The surface our antibody covers is a largely nonpolar patch of leucines, alanines and a proline, drawn from helix and loops, with glutamines and a pair of lysines alongside. It belongs to a high-potential iron-sulfur protein from Betaproteobacteria. Every structure and outcome here is computed, with nothing measured in a lab.

Here is the target: MTSRREFIQIVPLAGAALFTGRSAMAAPVDEKDPQAVALGYVADAAKADKAKYKQFVAGSHCGNCALFQGKPTDATGNCPLFAGKQVNNKGWCSAWAKKA

And here is the starting antibody Fv: VH: QVQLVQSGAEVKKPGASVKVSCKASGYTLTDFPISWVRQAPGQGIEWMGWIDPGNGDTNYAQKVQGRVTMTTDRSTSTAYMDLRSLRSDDTAVYYCARSKLFHLLGRPIVSGFHVWGQGTTVTVSS VL: DVVMTQSPLSLPVTLGQPASISCRSSQSIDDLFAAVSLNWFQQRPGQSPRRLIYKASPDNSGVPDRFSGSGSGTDFTLKISRVEAEDVGFYYCMQSLESPPTFGGGTKVEIK

In silico complex, binder last:
């Protein structure tokens, strides 16, 4: 009973990771990475440098970006500008474009 | 849901003009640029230009510069491409396509092309 | 203008087998910019072109996962991991980094 219940437990994050393919194997984008610095990437859109990036749109974040390769509700997802790494859904960068 | 529906086929003589319409539905026209491309019979695809319906900015391919005007009408959600001084080598299927504008390291890049009109055949013959 | 050279011009394929289409640009495209400025399109017979790979937006794309794009610099590849009958048609690459956007000459894919 107990051991079977423990083996059957499905981690919700693992299911989300399988949707995005290899997201469980990918490291998150580090805000200090040279490419992240160049694009102004922050893991939390509230910390975006709005003085430097005047194109910032209120409410914009990776989760509603045209480049986000996850479901809108996934906590992280792939982005082609950060190949091999995960962006935070609540993050932001200067290349943000409205999702269609 | 999102659609671009183009006007019907046109037959024109050399020296005439043609105006092709592209009606957008399922989204707000001013949210995305519209690109125009053409494809001559048995040939590849040639970009003609784009228009940003939000501010009216245009960019035309050099080959058609001076003969093309791209406009939009917000009230009808319609984009237009007017090509003047038609020649026989303007015979093609003309497409509108919805684009996206990306700003990457301060550089604007027109991309996207996710939604295409059905095409408008323009035949130029004497 | 940036010239995009595709090869092969004609690609006969066997159902269920992989296929690969090459696209070479006359100028180098930095990998970062290629992510948004290098695109592939499919045109089935008698239809308008259809975007295959946007690289960033899998939701509602409608593009089967058997299509993938790769490459860097001047050399770019579209792969079909397992060809299906519906994959018949013309395929085009496009660059939009330098104005004007330019397309490759096309590759005709047909079943053997």
């Amino acid at each position: 009973m107990t051991s079977r219940r423990e083996f059957i437990q499905i981690v919700p994050l693992a299911g989300a990771a399988l949707f995005t393919g290899r997201s469980a194997m990918a490291a998150p984008v580090d805000e200090k990475d040279p490419q992240a610095v160049a694009l102004g990437y922050v893991a939390d859109a509230a910390k975006a440098d709005k003085a430097k990036y005047k194109q910032f749109v209120a409410g914009s974040h990776c989760g509603n970006c045209a480049l986000f390769q996850g479901k809108p509700t996934d906590a992280t997802g792939n982005c082609p500008l950060f190949a091999g790494k995960q962006v935070n859904n609540k993050g932001w960068c200067s290349a943000w474009a409205k999702k269609a | 849901q999102v659609q671009l529906v183009q006007s019907g086929a046109e037959v024109k003589k050399p020296g005439a003009s043609v105006k092709v319409s592209c009606k957008a539905s399922g989204y707000t026209l001013t949210d995305f640029p519209i690109s125009w491309v053409r494809q001559a019979p048995g040939q590849g695809i040639e970009w003609m230009g784009w228009i940003d319906p939000g501010n009216g900015d245009t960019n035309y391919a050099q080959k058609v510069q001076g003969r093309v005007t791209m406009t939009t009408d917000r009230s009808t959600s319609t984009a237009y491409m007017d090509l003047r001084s038609l020649r026989s080598d303007d015979t093609a299927v003309y497409y509108c396509a919805r684009s996206k504008l990306f700003h990457l390291l301060g550089r604007p890049i027109v991309s996207g092309f996710h939604v295409w009109g059905q095409g408008t055949t323009v035949t130029v013959s004497s | 203008d940036v010239v995009m050279t595709q090869s092969p011009l004609s690609l006969p394929v066997t159902l269920g087998q992989p296929a690969s289409i090459s696209c070479r640009s006359s100028q180098s495209i930095d990998d970062l910019f290629a992510a948004v400025s290098l695109n592939w399109f499919q045109q089935r017979p008698g239809q308008s072109p259809r975007r295959l790979i946007y690289k960033a937006s899998p939701d509602n794309s409608g593009v089967p996962d058997r299509f993938s794009g790769s490459g860097s610099g001047t050399d770019f590849t579209l792969k079909i991991s397992r060809v299906e009958a519906e994959d018949v048609g013309f395929y085009y690459c496009m660059q939009s980094l330098e104005s004007p956007p330019t397309f490759g000459g096309g590759t005709k894919v047909e079943i053997k």

Numbering runs sequentially along each chain. Antibody residues are marked heavy or light, and the rest are the target's.

At the start, CDR-H3 sets heavy Lys100 against Ala66, heavy Phe102 against Leu67 and Ala97, heavy Leu104 against Leu81, and heavy Leu105 against Ala38 and Leu39. Salt bridges join heavy Asp31 to Lys98 and light Asp59 to Lys99. Each step makes one mutation in the best design so far, the incumbent.

## Step 1: heavy Val110→His

Predicted binding after heavy Val110→His is stronger, so we keep it. Neither side chain at this CDR-H3 position touches the target consistently, and the contacts leave the gain unexplained.

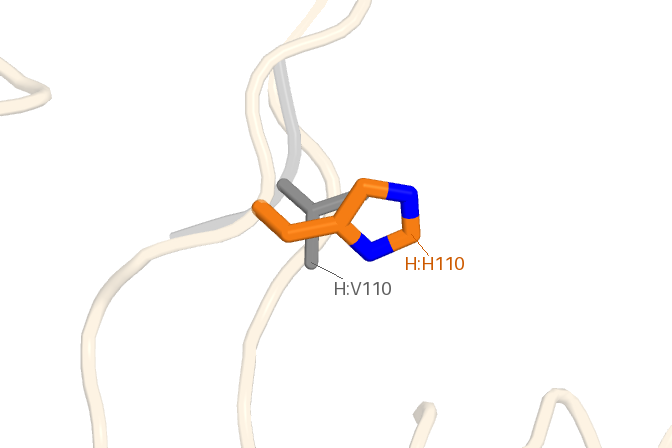
Heavy Val110→His, with the old side chain gray and the new one orange; target residues, blue in close-ups, are too distant to appear here. Each close-up shows one of several predicted models, with close polar atoms joined by dashes; the discussion ignores those that don't recur across predictions.

## Step 2: light Tyr54→Met

Under light Tyr54→Met, modelled binding is essentially unaffected. The antibody shifts on the target, but this framework position makes no lasting contact before or after. Tyrosine stays.

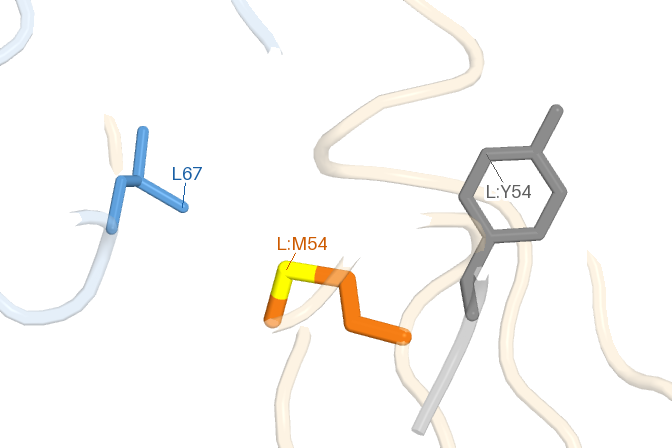
Light Tyr54→Met near target Leu67, with the old binder laid onto the new pose.

## Step 3: light Leu32→Ala

When light Leu32→Ala is introduced, the predicted complex is far weaker, and we drop the mutation. This CDR-L1 leucine rests against target Gln35 and Leu81; with alanine, the antibody cannot be placed reliably. A methyl group is probably too short to cover that surface.

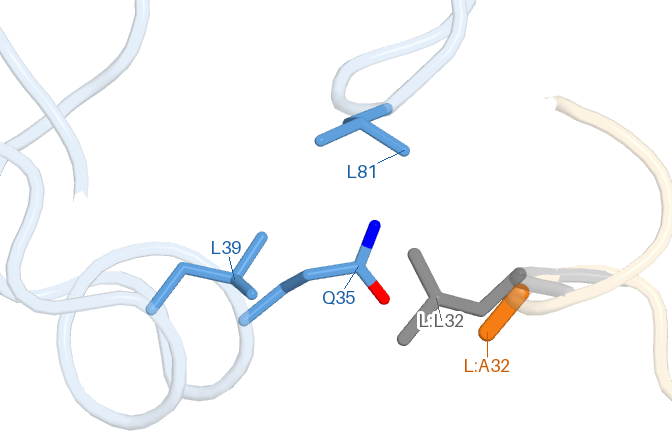
Light Leu32→Ala laid onto the earlier pose, with target Gln35, Leu39 and Leu81.

## Step 4: light Pro58→Val

For light Pro58→Val, the computed verdict is unfavorable, so proline stays. In the incumbent, this CDR-L2 residue only grazes target Gln69, and the variant's placement is uncertain. Proline's rigid ring may help shape the loop, but that is an inference.

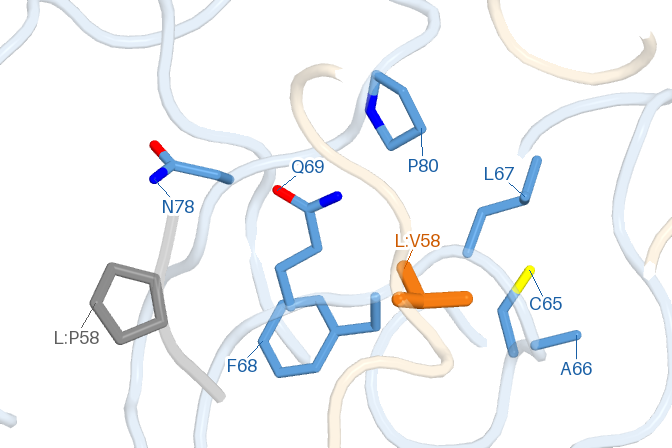
Light Pro58→Val laid onto the earlier pose, with target residues including Leu67, Gln69 and Pro80.

## Step 5: heavy Lys100→Ile

In the modelled complex, the heavy Lys100→Ile variant binds far more favorably than the incumbent, and replaces it. Both side chains lie against target Ala66, but the pose adjusts, and heavy Phe32 gains a contact with target Ala100. Isoleucine plausibly suits Ala66 because it offers a nonpolar surface without bringing a charge into the interface.

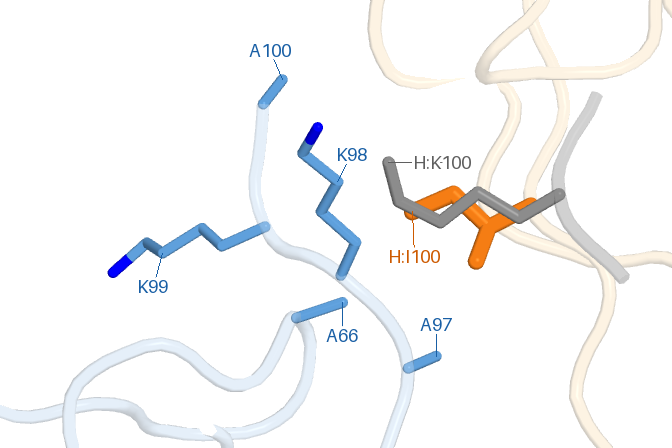
Heavy Lys100→Ile with target Ala66 and Ala97 through Ala100.

## Step 6: heavy Phe32→Tyr

Against the incumbent, heavy Phe32→Tyr is predicted to bind more weakly. This CDR-H1 phenylalanine leans on target Lys98 and Ala100. Tyrosine, in a different pose, hydrogen-bonds to the backbone of both and sits against Lys99 and Ala100. Those bonds may not repay the cost of taking a hydroxyl out of water and rearranging the interface. We keep phenylalanine.

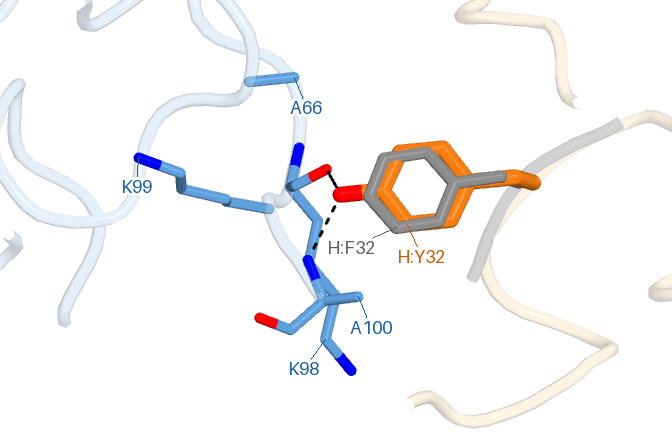
Heavy Phe32→Tyr with target Ala66, Lys98, Lys99 and Ala100, the old binder laid onto the new pose.

## Step 7: light Leu32→Ile

Expected binding after light Leu32→Ile is about the same. Leucine now touches target Leu81, while isoleucine, with a shift in pose, reaches Gln35 as well. Unlike alanine, it preserves the nonpolar bulk, which may be what matters. The incumbent stands.

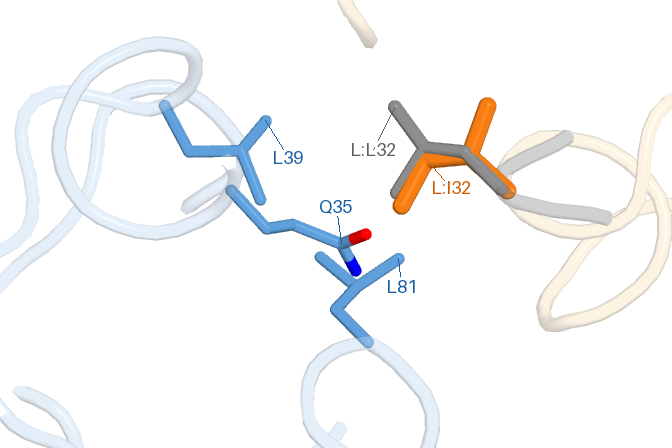
Light Leu32→Ile with target Gln35, Leu39 and Leu81.

## Step 8: heavy Leu101→Ile

Under heavy Leu101→Ile, computed binding hardly changes. The pose moves, but either side chain merely brushes target Ala97, so branching at this CDR-H3 position seems to matter little. Leucine remains.

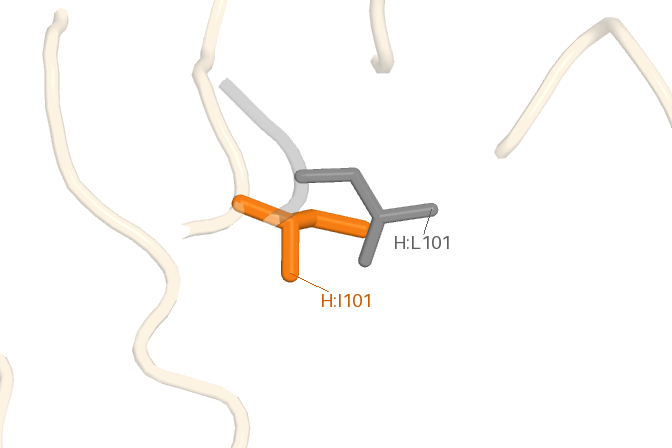
Heavy Leu101→Ile, with no target residue near enough to draw.

## Step 9: light Ser57→Leu

When light Ser57→Leu goes into CDR-L2, the predicted complex is about as tight as before. Although the antibody shifts, leucine only skims target Gln69, as serine does, and its extra bulk apparently finds little to cover. We keep serine.

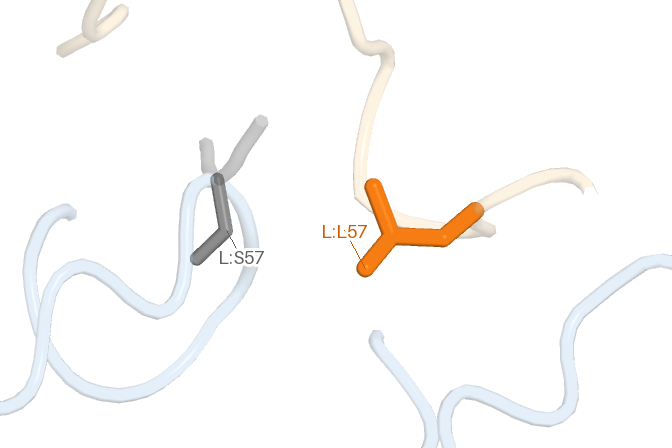
Light Ser57→Leu, with the old binder laid onto the new pose and no target residue in range.

## Step 10: heavy Leu105→Ser

For heavy Leu105→Ser, the predicted verdict is strongly unfavorable, and the incumbent holds. Leucine nestles against target Leu39, whereas small, polar serine finds no stable partner. As the pose moves, heavy Phe32 also loses target Ala100, and heavy Ile100 loses Ala66. That suggests this leucine helps seat the wider interface.

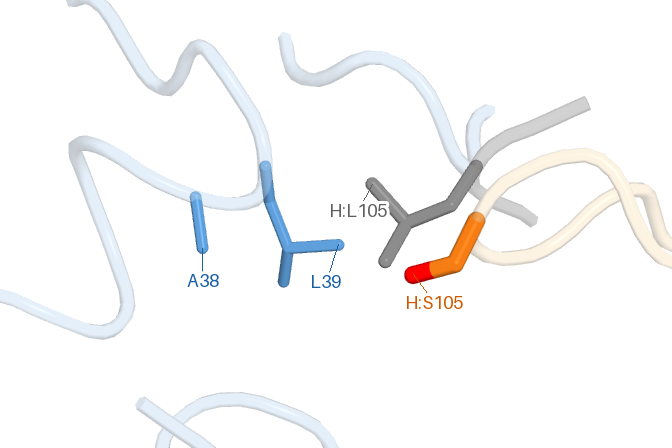
Heavy Leu105→Ser with target Ala38 and Leu39.

## Step 11: heavy His114→Lys

As modelled, the heavy His114→Lys variant binds less favorably than the incumbent, so histidine stays. Neither CDR-H3 residue holds a contact with the target, but the antibody shifts. Light Val36 gains Pro80 and Leu81, and light Ser57 hydrogen-bonds to Gln69, while heavy Phe32 loses Lys98 and heavy Phe102 loses Ala66. Perhaps the lost aromatic packing outweighs the gains.

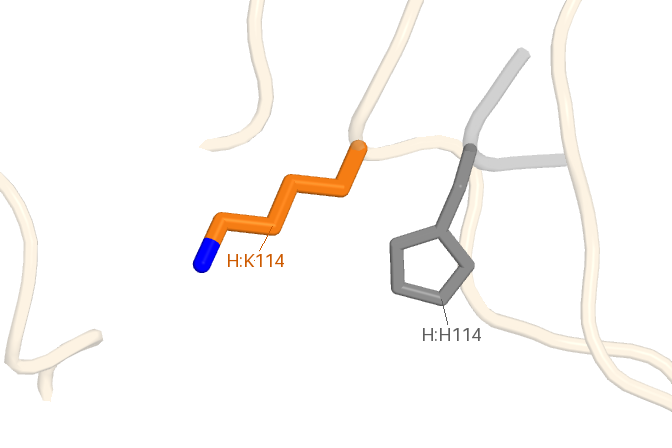
Heavy His114→Lys, with no target residue close enough to show.

## Step 12: heavy Gly112→Gln

Compared with the incumbent, heavy Gly112→Gln gives stronger predicted binding, and we carry it forward. This CDR-H3 glycine has no persistent contact; glutamine, in a shifted pose, just reaches target Ala66 and Leu67. Such faint contact explains little, though replacing glycine might also steady the loop.

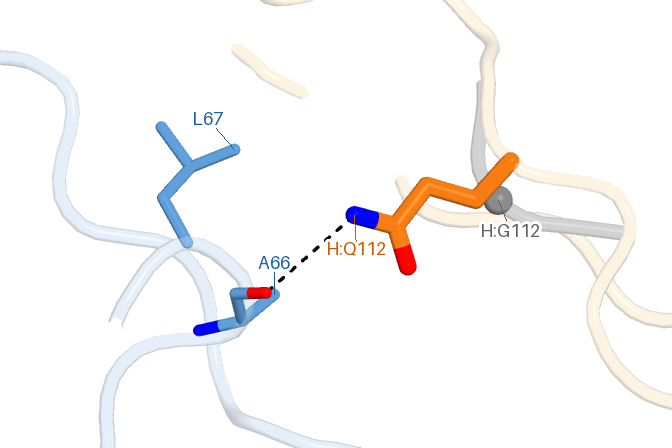
Heavy Gly112→Gln with target Ala66 and Leu67, the old binder laid onto the new pose.

## Step 13: light Asp31→Met

Computed binding after light Asp31→Met is much the same. The pose shifts, but neither CDR-L1 side chain engages the target steadily, so the charge appears dispensable. With nothing gained, aspartate stays.

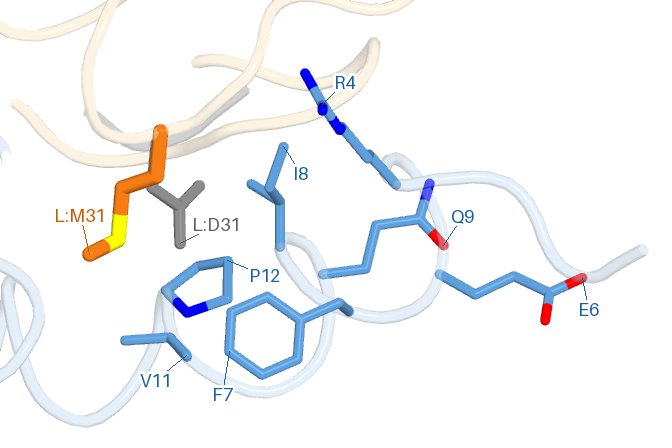
Light Asp31→Met with target residues including Arg4, Phe7 and Ile8.

## Step 14: light Ala56→Pro

Under light Ala56→Pro, predicted binding is practically unaffected. Despite some movement of the antibody, this CDR-L2 position has no regular target partner either way. The loop seems to tolerate proline, but we retain alanine.

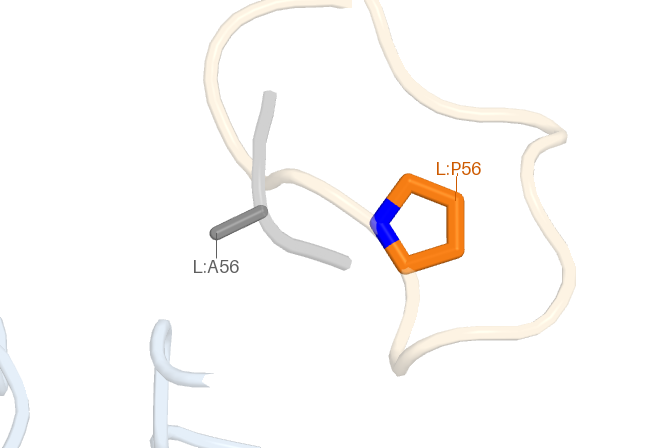
Light Ala56→Pro, with the old binder laid onto the new pose and no target residue nearby.

## Step 15: light Leu32→Ile

When light Leu32→Ile is introduced into the present incumbent, the modelled complex is about equally tight. The pose shifts, and leucine's contact with target Leu81 gives way to isoleucine's with Gln35 and Leu39, apparently an even trade. Leucine stays.

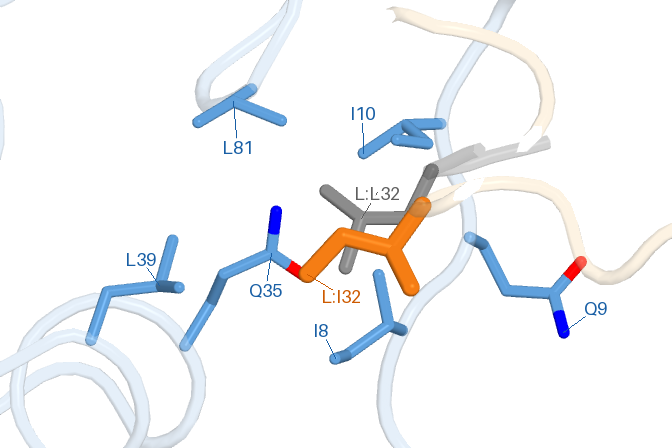
Light Leu32→Ile with target residues including Gln35, Leu39 and Leu81.

## What this target wants

The best design carries heavy Lys100→Ile, Val110→His and Gly112→Gln, all in CDR-H3. It is predicted to bind far better than the start, with a confidently modelled interface.

Here is its sequence: VH: QVQLVQSGAEVKKPGASVKVSCKASGYTLTDFPISWVRQAPGQGIEWMGWIDPGNGDTNYAQKVQGRVTMTTDRSTSTAYMDLRSLRSDDTAVYYCARSILFHLLGRPIHSQFHVWGQGTTVTVSS VL: DVVMTQSPLSLPVTLGQPASISCRSSQSIDDLFAAVSLNWFQQRPGQSPRRLIYKASPDNSGVPDRFSGSGSGTDFTLKISRVEAEDVGFYYCMQSLESPPTFGGGTKVEIK

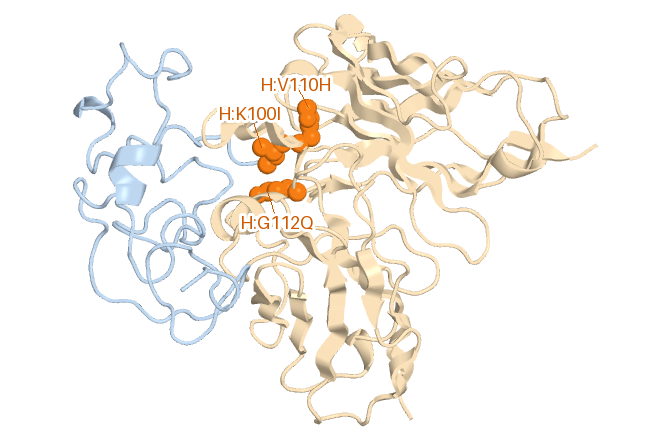
The whole final complex, with the target pale blue, the binder pale orange and the changed side chains as orange spheres.

The predictions favor substantial nonpolar side chains on this surface: leucine at heavy 105 against target Ala38 and Leu39, isoleucine at heavy 100 against Ala66, phenylalanine at heavy 32 against Lys98 and Ala100, and leucine or isoleucine at light 32 near Leu81. Heavy Phe102, heavy Leu104 and light Ala35 add packing, and heavy Asp31 keeps its salt bridge to Lys98, though no step tests these four.

They also favor histidine at heavy 110, glutamine at heavy 112 and proline at light 58, for reasons the contacts leave open. They argue against shrinking the leucines at heavy 105 and light 32, against lysine at heavy 100 or 114, and against tyrosine at heavy 32, even though it brings new hydrogen bonds.